The target was a winged helix-turn-helix domain-containing protein from Lysobacter capsici.

Target sequence: MKVSKQAALVRNHLFTEAHLTSWQAEGVYRIRRLASRISELKNAGYEIEKARCTDATGQPYTRYSFSKAQKRTRAPRKEPVQSQRRYTVAELQAGYADYAMKQDYFDDRYSAESDARDFARYMETHA

Starting minibinder sequence: ESYFIQDLKELLEFALSAKDFEKGKRSVLGGLAKMMKQYPEEAEEFYNRMKEVKSKSEIEKILKELQ

Co-folded model of the target and the binder:
């Protein structure tokens, strides 16, 4: 699977260095959306690990690295996956209902789905 | 522009139009949670950011960044 030029820069960095953070990606490579580039690489079959870290000011950030096996292999270790697709209105409405149930906003699924209908109605009139 | 960004924009635009800010915010958080299986890195980043959003003006700022 082809990756973008920016994803290729990230891939090369991860093979030659220990890790990459969003601020390194922006400062060194002018890559503003590192998470998207990481998603491209994962979809291409690369094994990427992440660690949640905290800087000196208490702000959280994520560090990305290749697994040890991925560094040794140099080629993708997993089959490429097709991840690019749009979600339907129904899927996103279900996502809202799932979230609302998990957060205990409602006692039953029907109530959560009923509350979610505003999004579907909006999409019917603004899509 | 990626399919993830297109779906996120629709959720954010709904949240801007919603009369109930908290319902709009829940819609975006729920949609991001749903998209995490397919877009784990991107959706998690925006999910964490959206948890801290307290007003529609902050949603407008995110939308402008996505343009």
């Amino acid at each position: 699977m082809k990756v973008s030029k920016q994803a290729a820069l990230v891939r090369n960095h991860l093979f030659t260095e220990a890790h990459l953070t969003s601020w390194q990606a922006e400062g060194v490579y002018r890559i503003r959306r590192l998470a998207s580039r990481i998603s491209e690489l994962k979809n291409a079959g690369y094994e990427i690990e992440k660690a949640r870290c905290t800087d000196a000011t208490g702000q959280p950030y994520t560090r990305y690295s290749f697994s040890k096996a991925q560094k040794r292999t140099r080629a993708p270790r997993k089959e490429p996956v097709q991840s690019q697709r749009r979600y339907t209105v129904a899927e996103l409405q279900a996502g809202y209902a799932d979230y609302a149930m998990k957060q205990d906003y409602f006692d039953d699924r029907y109530s959560a789905e009923s509350d979610a209908r505003d999004f579907a109605r909006y999409m019917e009139t603004h899509a | 522009e990626s399919y993830f960004i297109q779906d996120l924009k629709e959720l954010l635009e709904f949240a801007l139009s919603a009369k109930d800010f908290e319902k709009g915010k829940r819609s975006v958080l729920g949609g991001l949670a749903k998209m995490m299986k397919q877009y784990p890195e991107e959706a998690e980043e925006f999910y964490n950011r959206m948890k801290e959003v307290k007003s529609k003006s902050e949603i407008e700022k995110i939308l402008k960044e996505l343009q």

All structures and binding effects described here were predicted computationally, not measured.

With binder tyrosine 3 to tryptophan, aspartate 7 to methionine and glycine 30 to valine, predicted binding came out far weaker than for the starting design. Tyr3 had rested against the target's Gln84–Arg86 loop, Asp7 had formed a salt bridge with target Arg86, and Gly30 had grazed the target helix carrying Tyr96. The variant had no reliable bound structure, and the loss could not be assigned to any one substitution.

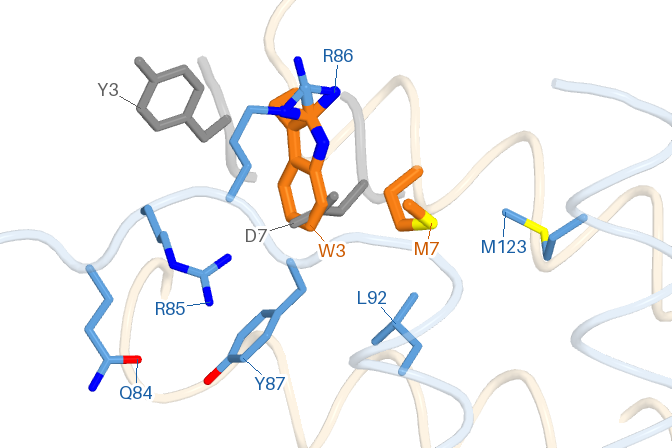
Tyrosine 3 to tryptophan and aspartate 7 to methionine near target Gln84–Tyr87, with old side chains in gray, new ones in orange and target residues in blue. In every panel, a dashed line is a polar contact in that particular model; only those that persist from model to model count as bonds in the text.

With glutamate 10 to isoleucine in place, the binder was predicted to underperform the starting design. In its first helix, Glu10 had paired with target Arg86 and lain against target Met123. Isoleucine kept the methionine contact but could not form the salt bridge, which probably explained the decline.

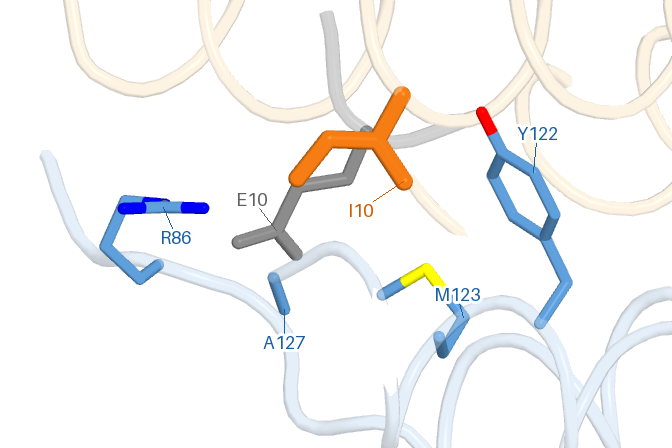
Glutamate 10 to isoleucine, with target Arg86, Tyr122 and Met123.

Tyrosine 47 to alanine was expected to weaken binding greatly. From the binder's third helix, Tyr47 had leaned on target Tyr99, and without its ring the complex could not be modelled with confidence. A methyl group was presumably too short to replace this aromatic contact.

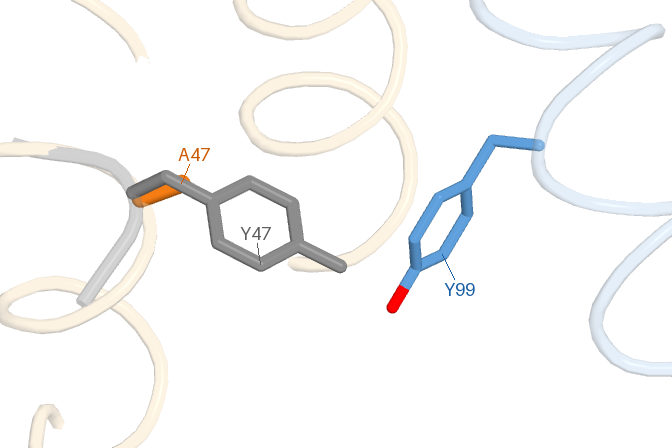
Tyrosine 47 to alanine beside target Tyr99, with the variant superimposed on the earlier design's pose.

When leucine 29 to asparagine, glycine 30 to aspartate and leucine 66 to phenylalanine were set against the starting design, the predicted advantage went to the starting design by a wide margin. Binder Leu29 and Gly30 had faced target Tyr99, while Leu66 had only brushed target Arg33. No dependable pose emerged. Polar groups may have suited that aromatic surface poorly, although the substitutions were not separated.

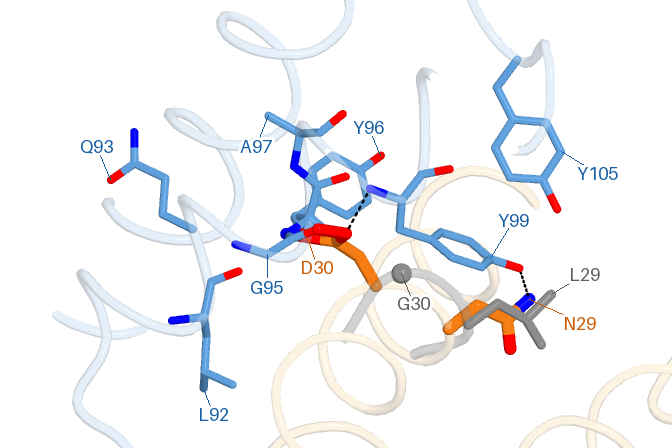
Leucine 29 to asparagine and glycine 30 to aspartate, with target Gly95, Tyr96 and Tyr99.

Due to glycine 31 to glutamine, the predicted interaction was severely undermined. Gly31, in the binder's second helix, had made only glancing contact with target Leu92, yet the variant had no convincing binding mode. Glycine may have let the helices approach more closely than glutamine could.

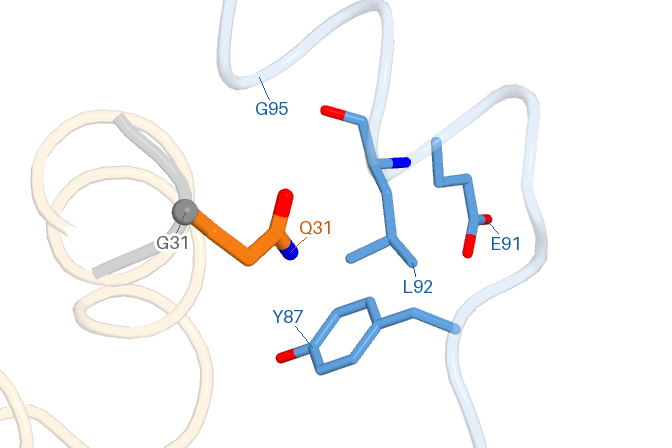
Glycine 31 to glutamine, with target Tyr87, Glu91, Leu92 and Gly95.

With serine 17 to tyrosine, computed binding came out much weaker than for the starting design. Binder Ser17 had sat against target Tyr122, and the variant could not be placed reliably. The site possibly lacked room for a second ring.

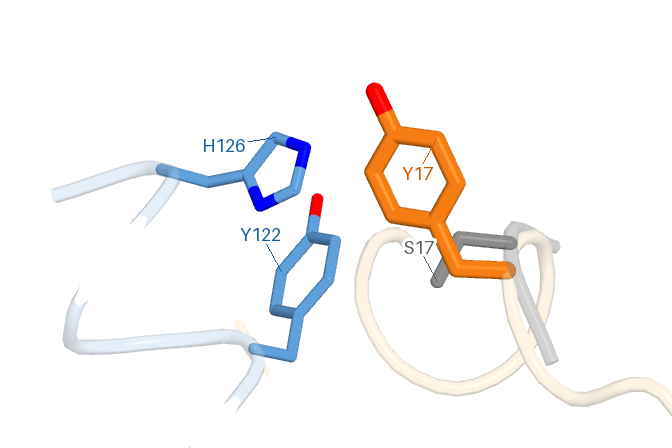
Serine 17 to tyrosine near target Tyr122 and His126, with the variant overlaid on the earlier design's pose.

With aspartate 7 to asparagine in place, the binder outperformed the starting design in the prediction. Asn7 gave up the salt bridge to target Arg86, but kept the hydrogen bond to the backbone of target Tyr87 and reached target Leu92. Elsewhere, binder Tyr47 gained a hydrogen bond to target Tyr99. A neutral amide may have been easier to bury here than a carboxylate. This variant became the best design so far.

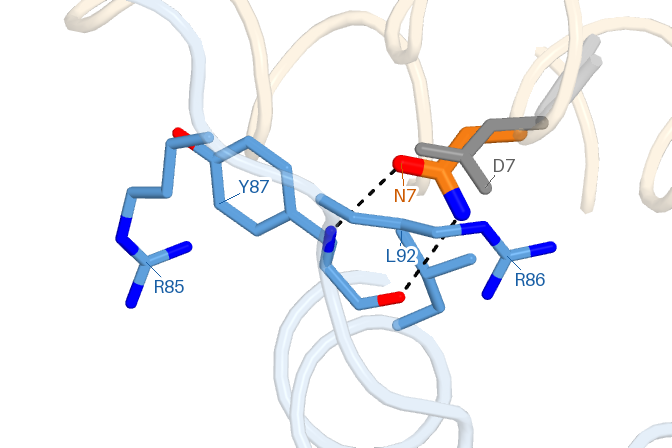
Aspartate 7 to asparagine, with target Arg86, Tyr87 and Leu92.

Lysine 34 to isoleucine was expected to weaken binding sharply relative to the Asn7 design. Like lysine, Ile34 touched target Tyr87 and Gly95, and it added a backbone hydrogen bond to Tyr87. However, binder Asn7 lost target Leu92, and binder Glu41 no longer lay against target Lys50. The local contacts did not explain so large a drop, which may have reflected a shift across the interface.

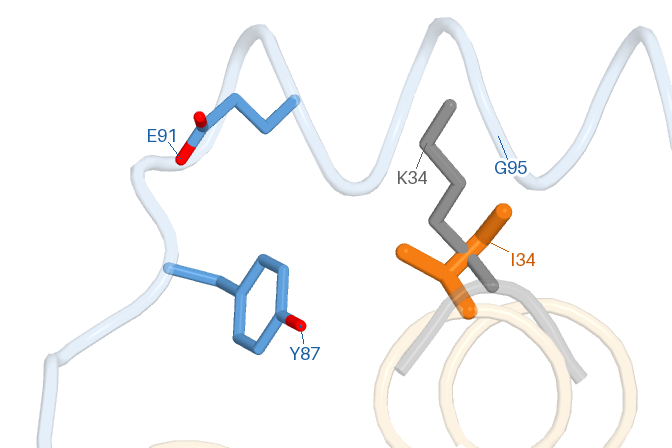
Lysine 34 to isoleucine, with target Tyr87, Glu91 and Gly95.

In a comparison of glutamate 10 to isoleucine, serine 27 to tyrosine and lysine 34 to isoleucine with the best design so far, the predicted advantage went to the variant. Ile10 traded the salt bridge with target Arg86 for contacts with target Tyr122 and His126, while staying on Met123. Tyr27 kept serine's contact with target Tyr96, and also lay against target Phe119 and hydrogen-bonded to its backbone. Ile34 extended its contacts to target Leu92, Tyr96 and Phe119. Binder Asn7 moved from target Tyr87 to Met123, and binder Tyr3 took up a hydrogen bond to the Tyr87 backbone.

Each isoleucine had been unfavorable alone, so the gain seemed to depend on context, perhaps on a continuous nonpolar patch that included Tyr27. No single substitution could be credited, and all three were carried forward.

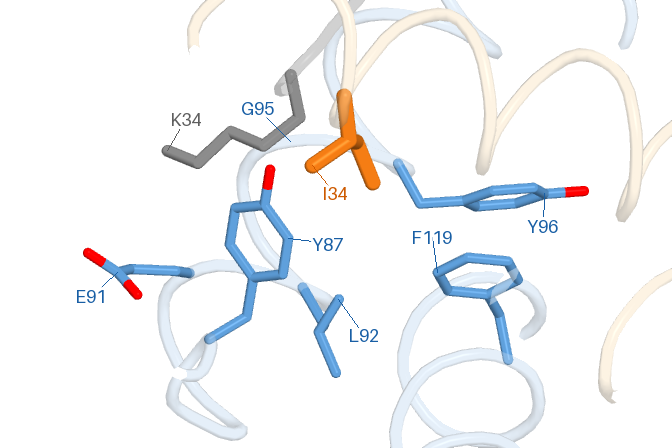
Lysine 34 to isoleucine, with target Tyr87, Leu92, Gly95, Tyr96 and Phe119.

Due to glutamate 13 to aspartate, arginine 26 to tyrosine and glutamate 41 to leucine, the modelled interaction was badly undermined. Binder Glu13 had scarcely met target Tyr122, but Arg26 had formed a salt bridge with target Asp115, and Glu41 had paired with target Lys42 and Lys50. No trustworthy complex was obtained. Removing charge pairs in separate regions was a plausible cause, though the individual contributions were unresolved.

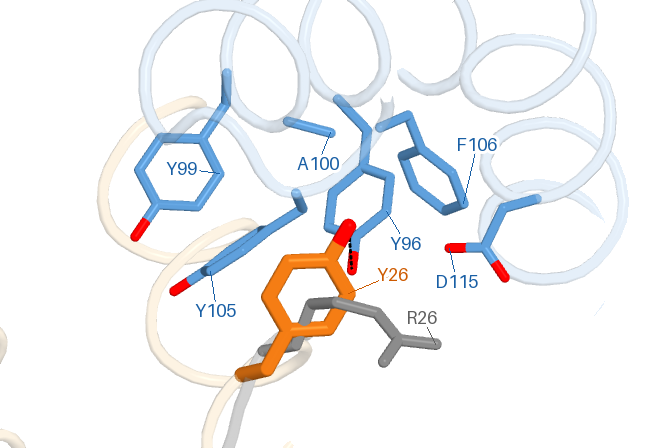
Arginine 26 to tyrosine, with target Tyr96, Tyr105, Phe106 and Asp115.

With glutamate 13 to phenylalanine, leucine 29 to proline and glycine 30 to aspartate, predicted binding came out far weaker than for the best design so far, and the pose was uncertain. Binder Glu13 had been peripheral, whereas Leu29 and Gly30 had faced target Tyr99. Proline could have distorted the second helix, and aspartate could have crowded the target's rings. Every variant that replaced Gly30 had fared poorly, but always alongside other substitutions.

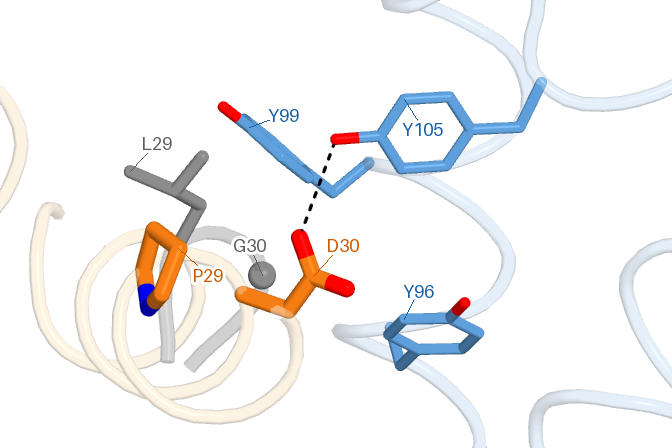
Leucine 29 to proline and glycine 30 to aspartate, with target Tyr96, Tyr99 and Tyr105.

With glutamate 45 to leucine in place, the binder was predicted to outperform the best design so far. In its third helix, Glu45 had rested on target Ala35, which leucine only skimmed, and binder Glu42 lost its contact with target Ser39. These contacts did not account for the gain, though shedding an unpaired charge may have helped. Leu45 was carried forward.

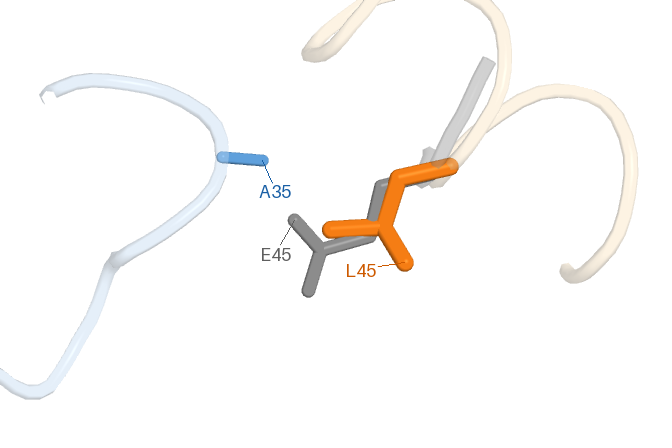
Glutamate 45 to leucine, with target Ala35.

Asparagine 7 to arginine, isoleucine 10 to proline and tyrosine 27 to alanine were together expected to weaken binding drastically. Binder Asn7 and Ile10 had covered target Met123, and Tyr27 had bridged target Tyr96 and Phe119. The variant had no well-defined pose. A charge near the nonpolar patch, a proline in the first helix and the missing ring could each have contributed.

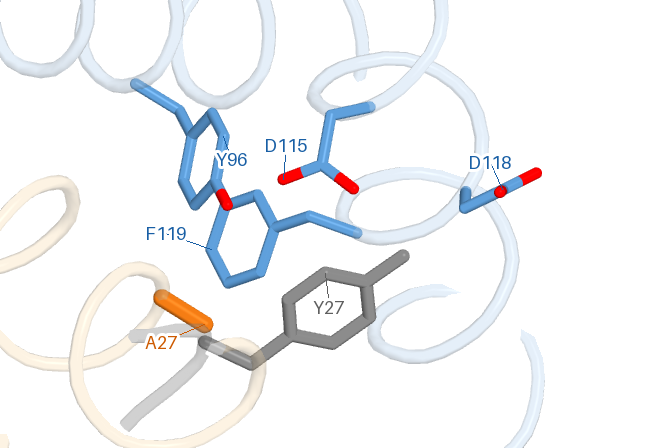
Tyrosine 27 to alanine, with target Tyr96, Asp115, Asp118 and Phe119.

Leucine 45 to glutamine against the best design so far was roughly a tie in predicted binding. Binder Gln45, like leucine, hardly reached target Ala35. The similar showing of polar and nonpolar side chains suggested that the earlier gain came from losing glutamate's charge. Leu45 was retained.

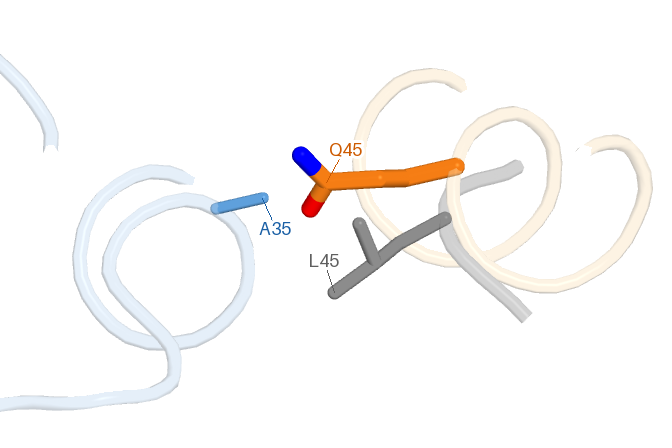
Leucine 45 to glutamine, with target Ala35.

Due to isoleucine 34 to glutamate, the predicted interaction was heavily undermined. Glu34 still touched target Tyr87 and Gly95, with a new backbone hydrogen bond to Tyr87, but lost target Leu92, Tyr96 and Phe119. Binder Tyr3 and Asn7 also lost contacts. A carboxylate was probably ill suited to this nonpolar site. Isoleucine therefore seemed valuable once Ile10 and Tyr27 were present, despite its poor result without them.

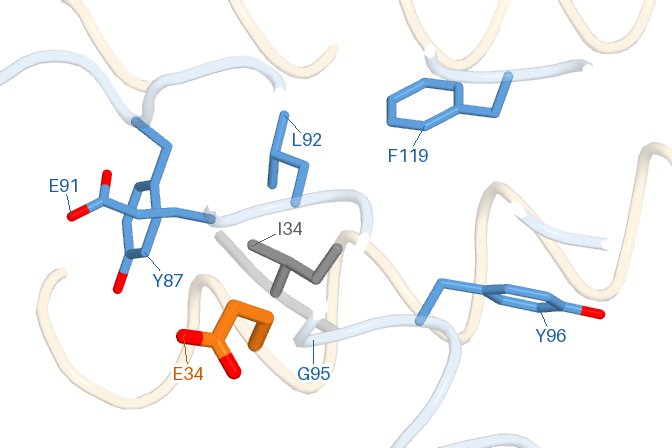
Isoleucine 34 to glutamate, with target Tyr87, Leu92, Gly95, Tyr96 and Phe119.

With arginine 26 to methionine, computed binding came out weaker than for the best design so far. Met26 stayed on target Tyr105 and reached Phe106, but lost arginine's hydrogen bond to target Tyr96 and salt bridge to target Asp115. Binder Lys23 paired with Asp115 instead, apparently without making up the loss.

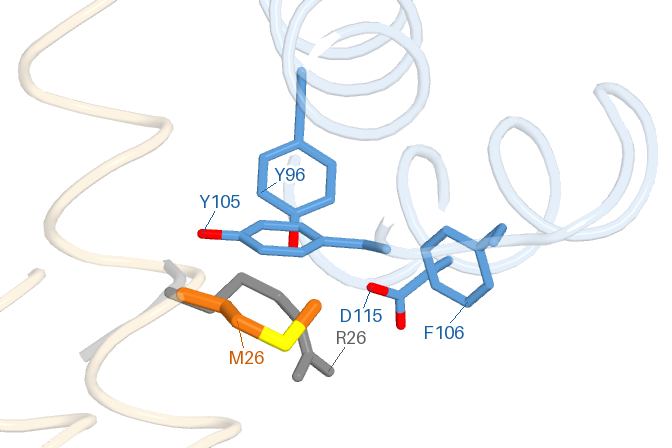
Arginine 26 to methionine, with target Tyr96, Tyr105, Phe106 and Asp115.

The best design overall carried aspartate 7 to asparagine, glutamate 10 to isoleucine, serine 27 to tyrosine, lysine 34 to isoleucine and glutamate 45 to leucine. It had a confidently modelled interface and was predicted to bind far better than the starting design.

Final sequence: ESYFIQNLKILLEFALSAKDFEKGKRYVLGGLAIMMKQYPEEAELFYNRMKEVKSKSEIEKILKELQ

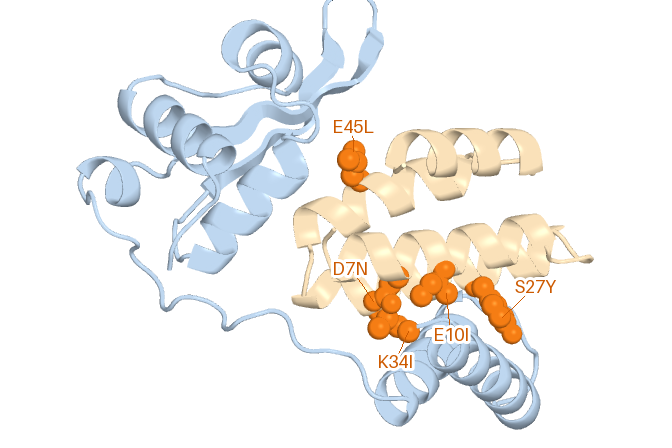
The whole final complex, with the target in pale blue, the binder in pale orange and side chains that differ from the start as orange spheres.

The predictions favored a binder that covered the target's Leu92, Tyr96, Phe119, Tyr122 and Met123 with nonpolar and aromatic side chains. Binder Ile10, Tyr27 and Ile34 did this as a set, supported by Leu11 and Phe14. Around that patch, they favored a neutral amide at binder position 7, a tyrosine at 47 against target Tyr99, an arginine at 26 to engage target Tyr96 and Asp115, and an uncharged residue at 45. Binder Glu41 and Glu44 paired with target lysines in the final model, although neither was tested alone.

The predictions disfavored enlarging binder Ser17 or Gly31, trimming Tyr47, placing an acid at 34, and introducing isoleucine at 10 or 34 on its own. Replacing Gly30 and putting proline in the interface helices also looked risky, on the weaker evidence of combined substitutions.